The target is the chemotaxis protein CheW from Clostridiaceae.

Target sequence: MSTAGIDDRKVVVFKIGNEEYATNIGQVERILEFQKITKIPDAPDYLKGVTNCLGRIVPVIDLKKRFGLSDTNVSEGSKIIIAKQDQGDIGLIVDTVSEVIDISDEMMTPPPEIIVGIVKKYIKGLINMDTRIIINLNLGRILSFGEREAIEEMIN

Starting binder sequence: GKKMTEEQFAPNLLVIYRKFLIAFKKFMKKAKKSGGPTKENIEELMKDFQKLFNELEKLVEKFIKDNQ

The two are predicted to dock like this:
């Protein structure tokens, strides 16, 4: 078993409100404590702004706005997950980062077929753990190529 | 607040679906511990389901309204 196989089976679990999400550990570059996010004028509502990650300017995304999720107030957020994406890192503001777990194929179920065509871009499936159901995200695909290009032009 | 697009409807539906699954898994776990479902287990499940059906109704109504 290679290290790549271990990375494929480990996920970082995080919370936004009462909802649990996860992403493959190999997609996470770094987890930052909350720090100041500089707003960009006229940005889309899902773009909180930018933050400094080790000298690099990283756009920070509000997942609730990106997906139009419920009105659960996110506090200022306790953490920023820096995720790898083809055109550079992105940040995801989250309430907590709770654990790293090993997952198996038996724990995974696909999203319902009636919506899979839409969510498959950025949702890998559901992780079943005891009474928990965790939404497994592909953070590398949270933004389309066009959305990422638009954000990069606002930053530069 | 803004209009709900199809790309926003789908993840919202998935979140509600997840909540239904959690409610049912909790019920099954408690019923197993009790040697079968109890009145309290069933009442809790029904309460959870009623809340989730209300959430689903609101989601569907908003999507239909926003895409007329």
């Amino acid at each position: 078993m290679s290290t790549a196989g271990i990375d494929d089976r480990k996920v970082v679990v995080f919370k936004i409100g009462n909802e649990e999400y996860a992403t493959n550990i190999g997609q996470v570059e770094r987890i930052l404590e909350f720090q100041k996010i500089t707003k960009i004028p006229d940005a889309p509502d899902y773009l909180k702004g930018v933050t400094n990650c080790l000298g690099r300017i990283v756009p920070v995304i509000d997942l609730k706005k990106r997906f139009g999720l419920s009105d659960t107030n996110v506090s200022e957020g306790s953490k920023i997950i820096i995720a790898k994406q083809d055109q550079g890192d992105i940040g995801l503001i989250v309430d907590t980062v709770s654990e790293v777990i090993d997952i198996s194929d038996e724990m995974m179920t696909p999203p319902p077929e009636i919506i899979v065509g839409i969510v498959k871009k950025y949702i890998k499936g559901l992780i079943n753990m005891d009474t928990r159901i965790i939404i497994n995200l592909n953070l590398g695909r949270i933004l389309s190529f066009g959305e990422r290009e638009a954000i990069e032009e606002m930053i530069n | 607040g803004k209009k709900m697009t199809e790309e926003q409807f789908a993840p919202n539906l998935l979140v509600i679906y997840r909540k239904f699954l959690i409610a049912f898994k909790k019920f099954m776990k408690k019923a197993k511990k009790s040697g079968g479902p109890t009145k309290e287990n069933i009442e809790e499940l029904m309460k959870d389901f009623q809340k989730l059906f209300n959430e689903l109704e609101k989601l569907v109504e908003k999507f239909i309204k926003d895409n007329q």

No experiment stands behind these structures and binding outcomes; all are computed predictions.

## Mutant 1: A10G

According to the prediction, A10G makes the binder far worse at holding the target. A10, in the binder's first helix, rests against target I115 and I118, while the mutant has no reliably modelled binding position. Glycine removes the methyl group and tends to destabilize helices, and either effect could explain the loss.

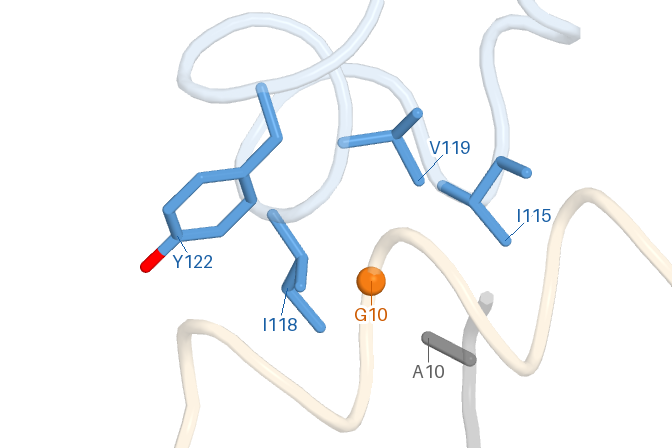
A10G beside target I115, I118, V119 and Y122, with the old side chain gray, the new one orange and target residues blue. The close-ups each come from a single predicted structure, whose polar contacts are dashed; the description keeps to bonds found in a majority of the models.

## Mutant 2: Q8W and L21D

For Q8W with L21D, the computed verdict is strongly detrimental. In the current lead, binder Q8 lies against target F67 and G68, and binder L21 against target I133. The mutant cannot be placed with confidence. Tryptophan may be too bulky, and aspartate is a poor partner for isoleucine, but their effects cannot be separated.

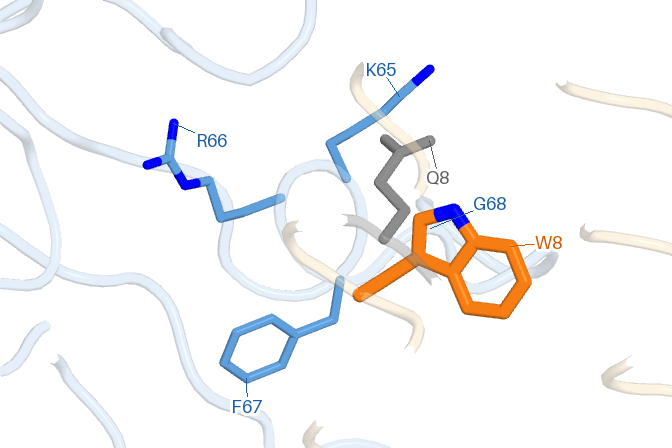
Q8W with target K65, R66, F67 and G68.

## Mutant 3: N12D, Y17M and I22H

Against the current lead, N12D, Y17M and I22H are predicted to leave a far poorer binder. Binder N12 hydrogen-bonds to the target backbone at F67 and G68, binder Y17 covers target P112 and L126, and binder I22 touches target I133. Again, no dependable complex emerges. Losing a hydrogen-bond donor, an aromatic ring or an aliphatic contact could each contribute.

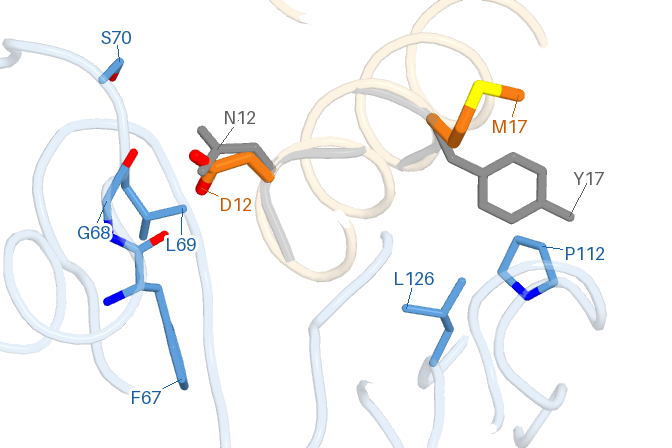
Y17M and N12D, overlaid on the earlier design's pose, with target F67, G68, L69, P112 and L126.

## Mutant 4: P11I

The prediction has P11I making the binder far better at holding the target. Binder P11 touches target F67; isoleucine keeps that contact and also reaches Y122. Nearby, binder E7 gains contact with target I118 and a hydrogen bond to Y122. Isoleucine probably fills this aromatic site better while restoring the backbone NH that proline denies a helix. This mutant becomes the current lead.

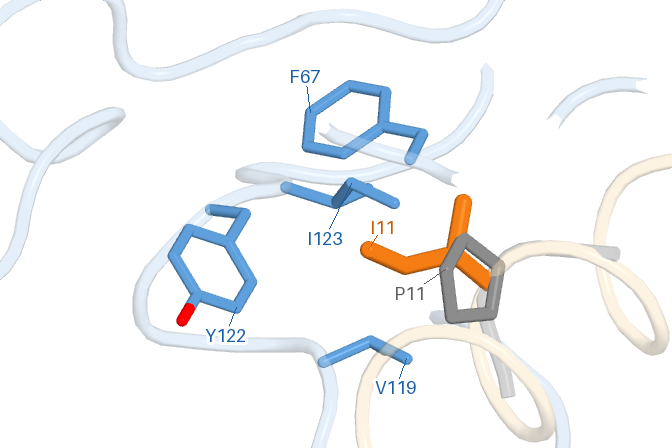
P11I with target F67, V119, Y122 and I123.

## Mutant 5: K19R and L21M

The modelled verdict on K19R with L21M is beneficial. Binder R19 preserves lysine's salt bridge to target E19 and also lies against that residue, while binder M21 takes over leucine's contact with target I133. Arginine's broad charged group or methionine's flexibility may improve the fit, though neither is tested alone. Both are carried forward.

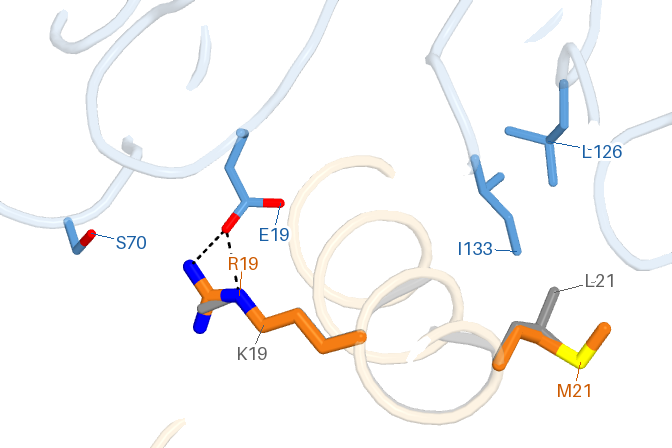
L21M and K19R with target E19, S70, L126 and I133.

## Mutant 6: K2P, A10Q and F53M

K2P, A10Q and F53M together are expected to leave binding about unchanged. Binder Q10 trades alanine's small nonpolar contact for hydrogen bonds to the target backbone at G117, I118 and V119. Meanwhile, P2 gives up lysine's salt bridge to target D45, and binder I11 and L14 lose some packing. Position 53, in the binder's second helix, makes no lasting target contact with either side chain. Gains and losses may cancel, and the current lead stays.

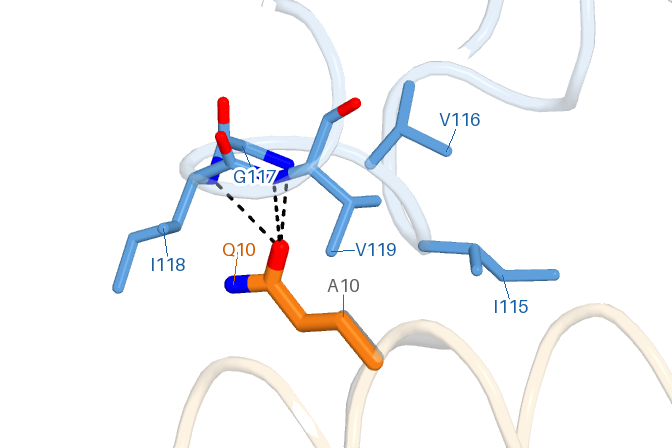
A10Q with target I115, V116, G117, I118 and V119.

## Mutant 7: K26Y

According to the prediction, K26Y weakens the binder's hold. Lysine and tyrosine both touch target T131, but binder K29 loses its own contact with that threonine. The rigid ring may suit this polar edge less well than a flexible lysine, so K26 remains.

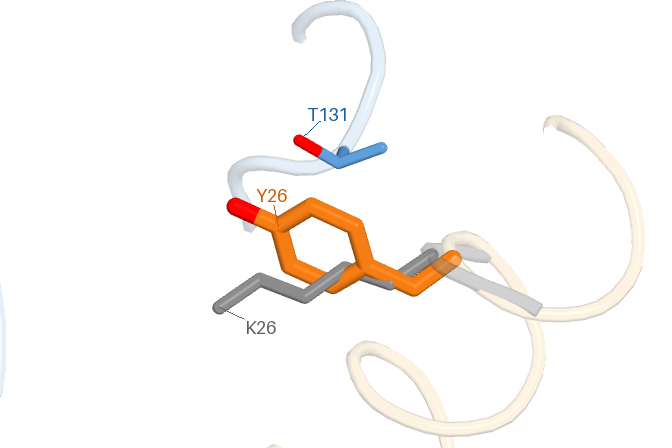
K26Y with target T131.

## Mutant 8: K2L, I11Y and Y17A

The combination of K2L, I11Y and Y17A is computed to be strongly detrimental. Binder L2 loses the salt bridge to target D45, and Y11 keeps target F67 but exchanges Y122 for I123. Binder A17 no longer reaches target P112 or L126. Uncovering that hydrophobic patch is a plausible cause, although crowding at position 11 could also contribute.

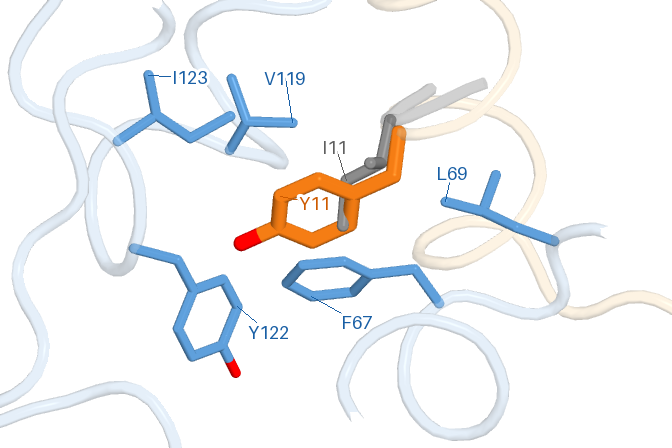
I11Y with target F67, L69, V119, Y122 and I123.

## Mutant 9: K2P

Compared with the current lead, K2P alone is predicted to give much the same binding. Proline, in the binder's opening loop, only grazes target D45, whereas lysine forms a salt bridge with it. That pair appears dispensable, perhaps because it is exposed to water or because binder E7 now pairs with target K121. K2 is retained.

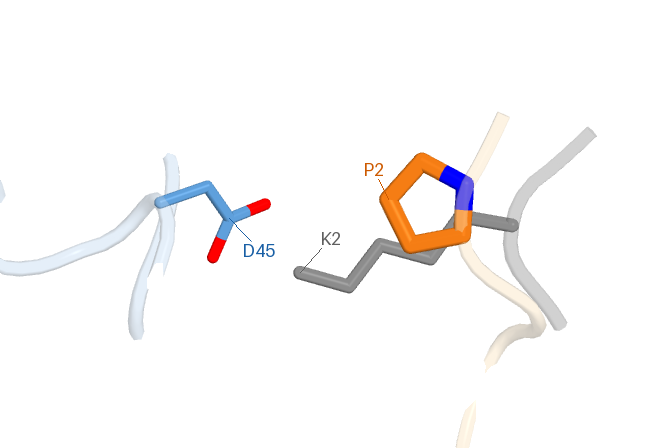
K2P with target D45.

## Mutant 10: A10Q, V15I and R18S

By the prediction, A10Q, V15I and R18S make the binder better at holding the target. Binder Q10 again hydrogen-bonds to the target backbone from G117 to V119, and I15 touches target E19 as valine does. Binder S18 still touches target I133 but gives up arginine's hydrogen bond to it and salt bridge to E19. Elsewhere, binder E7 pairs with target R66, and binder Q8 bonds to the backbone of target K65.

The glutamine's bonds may help, but they bring no net gain in mutant 6, so the credit belongs to the combination. All three mutations enter the current lead.

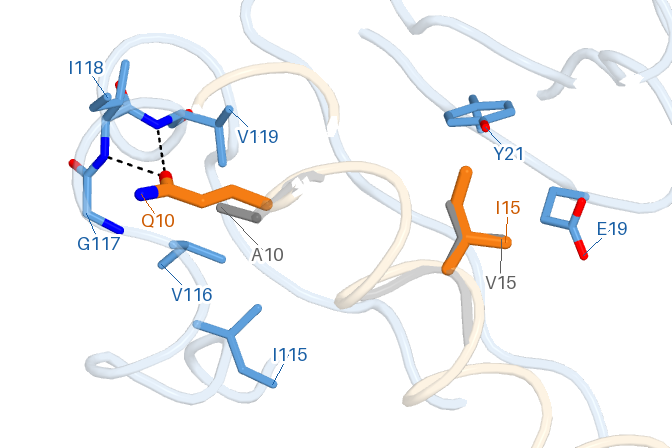
A10Q and V15I with target E19, Y21 and I115 through V119.

## Mutant 11: M28K

The computed verdict on M28K is inconsequential. Neither side chain at this position in the binder's first helix steadily touches the target, which probably explains why adding a charge matters so little. M28 stays.

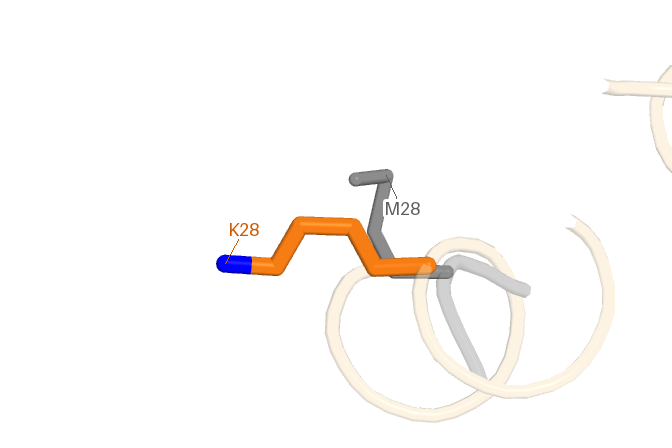
M28K, with no target residue near enough to be drawn.

## Mutant 12: E7Y and I22T

Against the current lead, E7Y with I22T is predicted to leave a poorer binder. Binder E7 forms a salt bridge with target R66 and a hydrogen bond with Y122; tyrosine loses both and keeps only a contact with V119. The smaller binder T22 scarcely reaches target I133, which isoleucine rests against. Either loss could account for the decline.

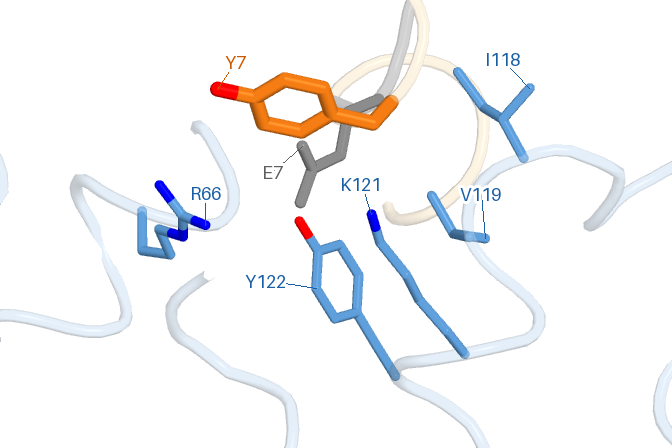
E7Y with target R66, I118, V119, K121 and Y122.

## Mutant 13: Q8D

According to the prediction, Q8D makes the binder worse at holding the target. Binder Q8 hydrogen-bonds to the target backbone at K65 and R66 and lies against F67 and G68. Aspartate only brushes this stretch. It is shorter and cannot donate hydrogen bonds to backbone carbonyls, which suggests that the site rewards glutamine's reach and amide group.

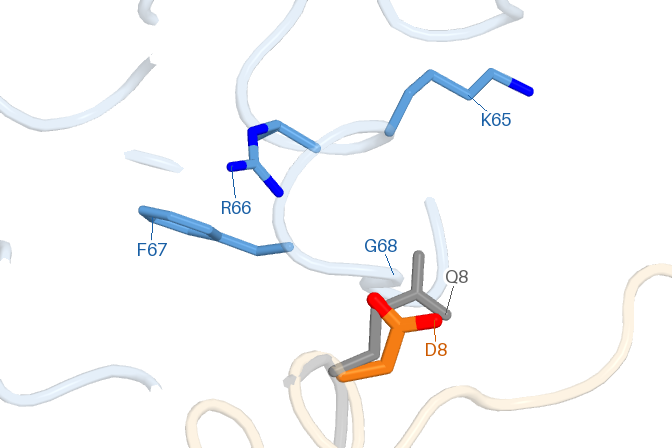
Q8D with target K65, R66, F67 and G68.

## Mutant 14: Q10M, R19Y and M21L

For Q10M, R19Y and M21L, the modelled verdict is strongly detrimental. Binder M10 touches target I115 and I118 but cannot reproduce glutamine's backbone hydrogen bonds. Binder Y19 replaces the salt bridge to target E19 with hydrogen bonds to E19 and the backbone of target N18. Binder L21 still meets target I133. The lost polar interactions are likely causes, though no mutation is isolated.

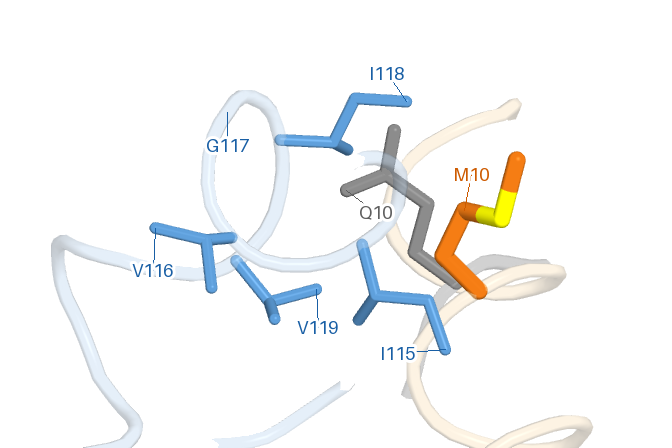
Q10M with target I115, V116, G117, I118 and V119.

## Mutant 15: Y17F

Y17F is expected to bind about as well as the current lead. Phenylalanine covers the same target residues as tyrosine, namely P112, I115 and L126. The ring therefore seems to do the work, with little help from the hydroxyl. Y17 is kept.

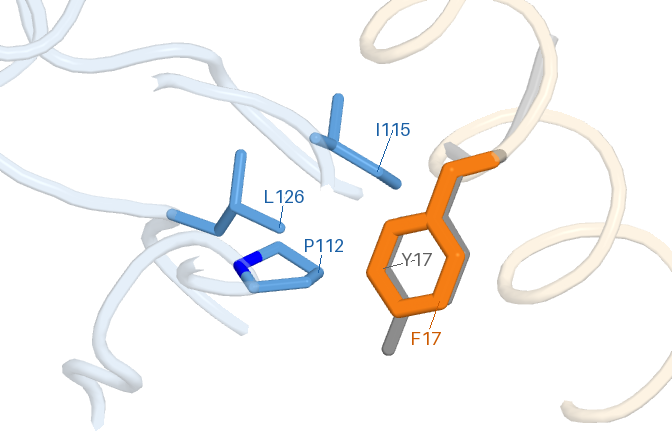
Y17F with target P112, I115 and L126.

## Mutant 16: K2A and L14I

The prediction finds K2A with L14I no better or worse at holding the target. Binder A2 drops the salt bridge to target D45, consistent with the tolerance of proline there. Binder I14 keeps target V116 but trades I123 and L126 for P111 and I115, while binder I11 picks up target I123. This hydrophobic surface seems to accept either isomer, and the current lead stands.

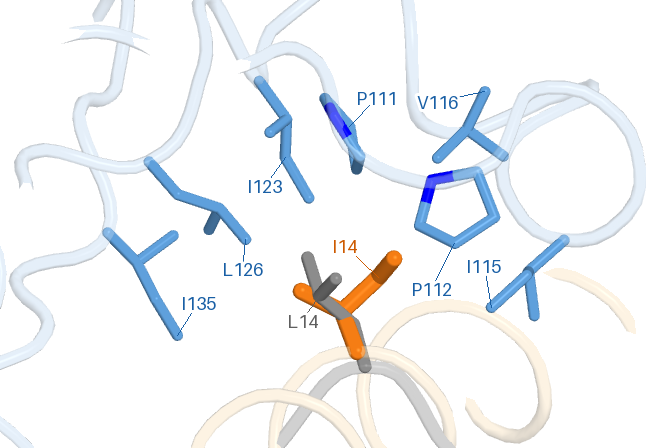
L14I with target P111, P112, I115, V116, I123, L126 and I135.

## What CheW asks of a binder

The best design overall is mutant 10, which carries A10Q, P11I, V15I, R18S, K19R and L21M and is predicted to bind far better than the start.

Final binder sequence: GKKMTEEQFQINLLIIYSRFMIAFKKFMKKAKKSGGPTKENIEELMKDFQKLFNELEKLVEKFIKDNQ

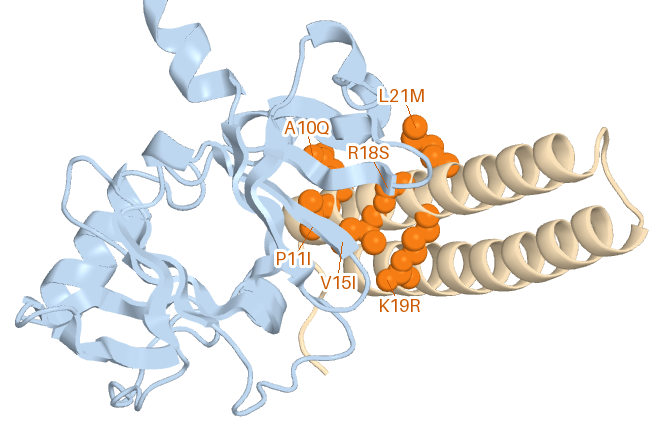
The final complex, with the target pale blue, the binder pale orange and side chains that differ from the start as orange spheres.

The predictions favor a helix with a hydrophobic face. Isoleucine at binder position 11, against target F67, gives the clearest gain from a single mutation. Leucine or isoleucine at 14 and an aromatic ring at 17 cover the target patch around I115, V116 and L126, while nonpolar side chains at 21 and 22 meet target I133.

Around that face, the favored design places polar groups with specific partners. Binder Q8, Q10 and N12 bond to the target backbone, and binder E7, R19 and K29 pair with target R66, E19 and D130, respectively. Binder positions 2 and 28 tolerate the changes tried.

The predictions argue against glycine at binder position 10, proline at 11, aspartate at 8 and tyrosine at 26. On the less direct evidence of combined mutations, they also discourage removing the ring at 17, placing polar side chains at 21 or 22, and giving up the charges at 7 and 19 or the amides at 10 and 12.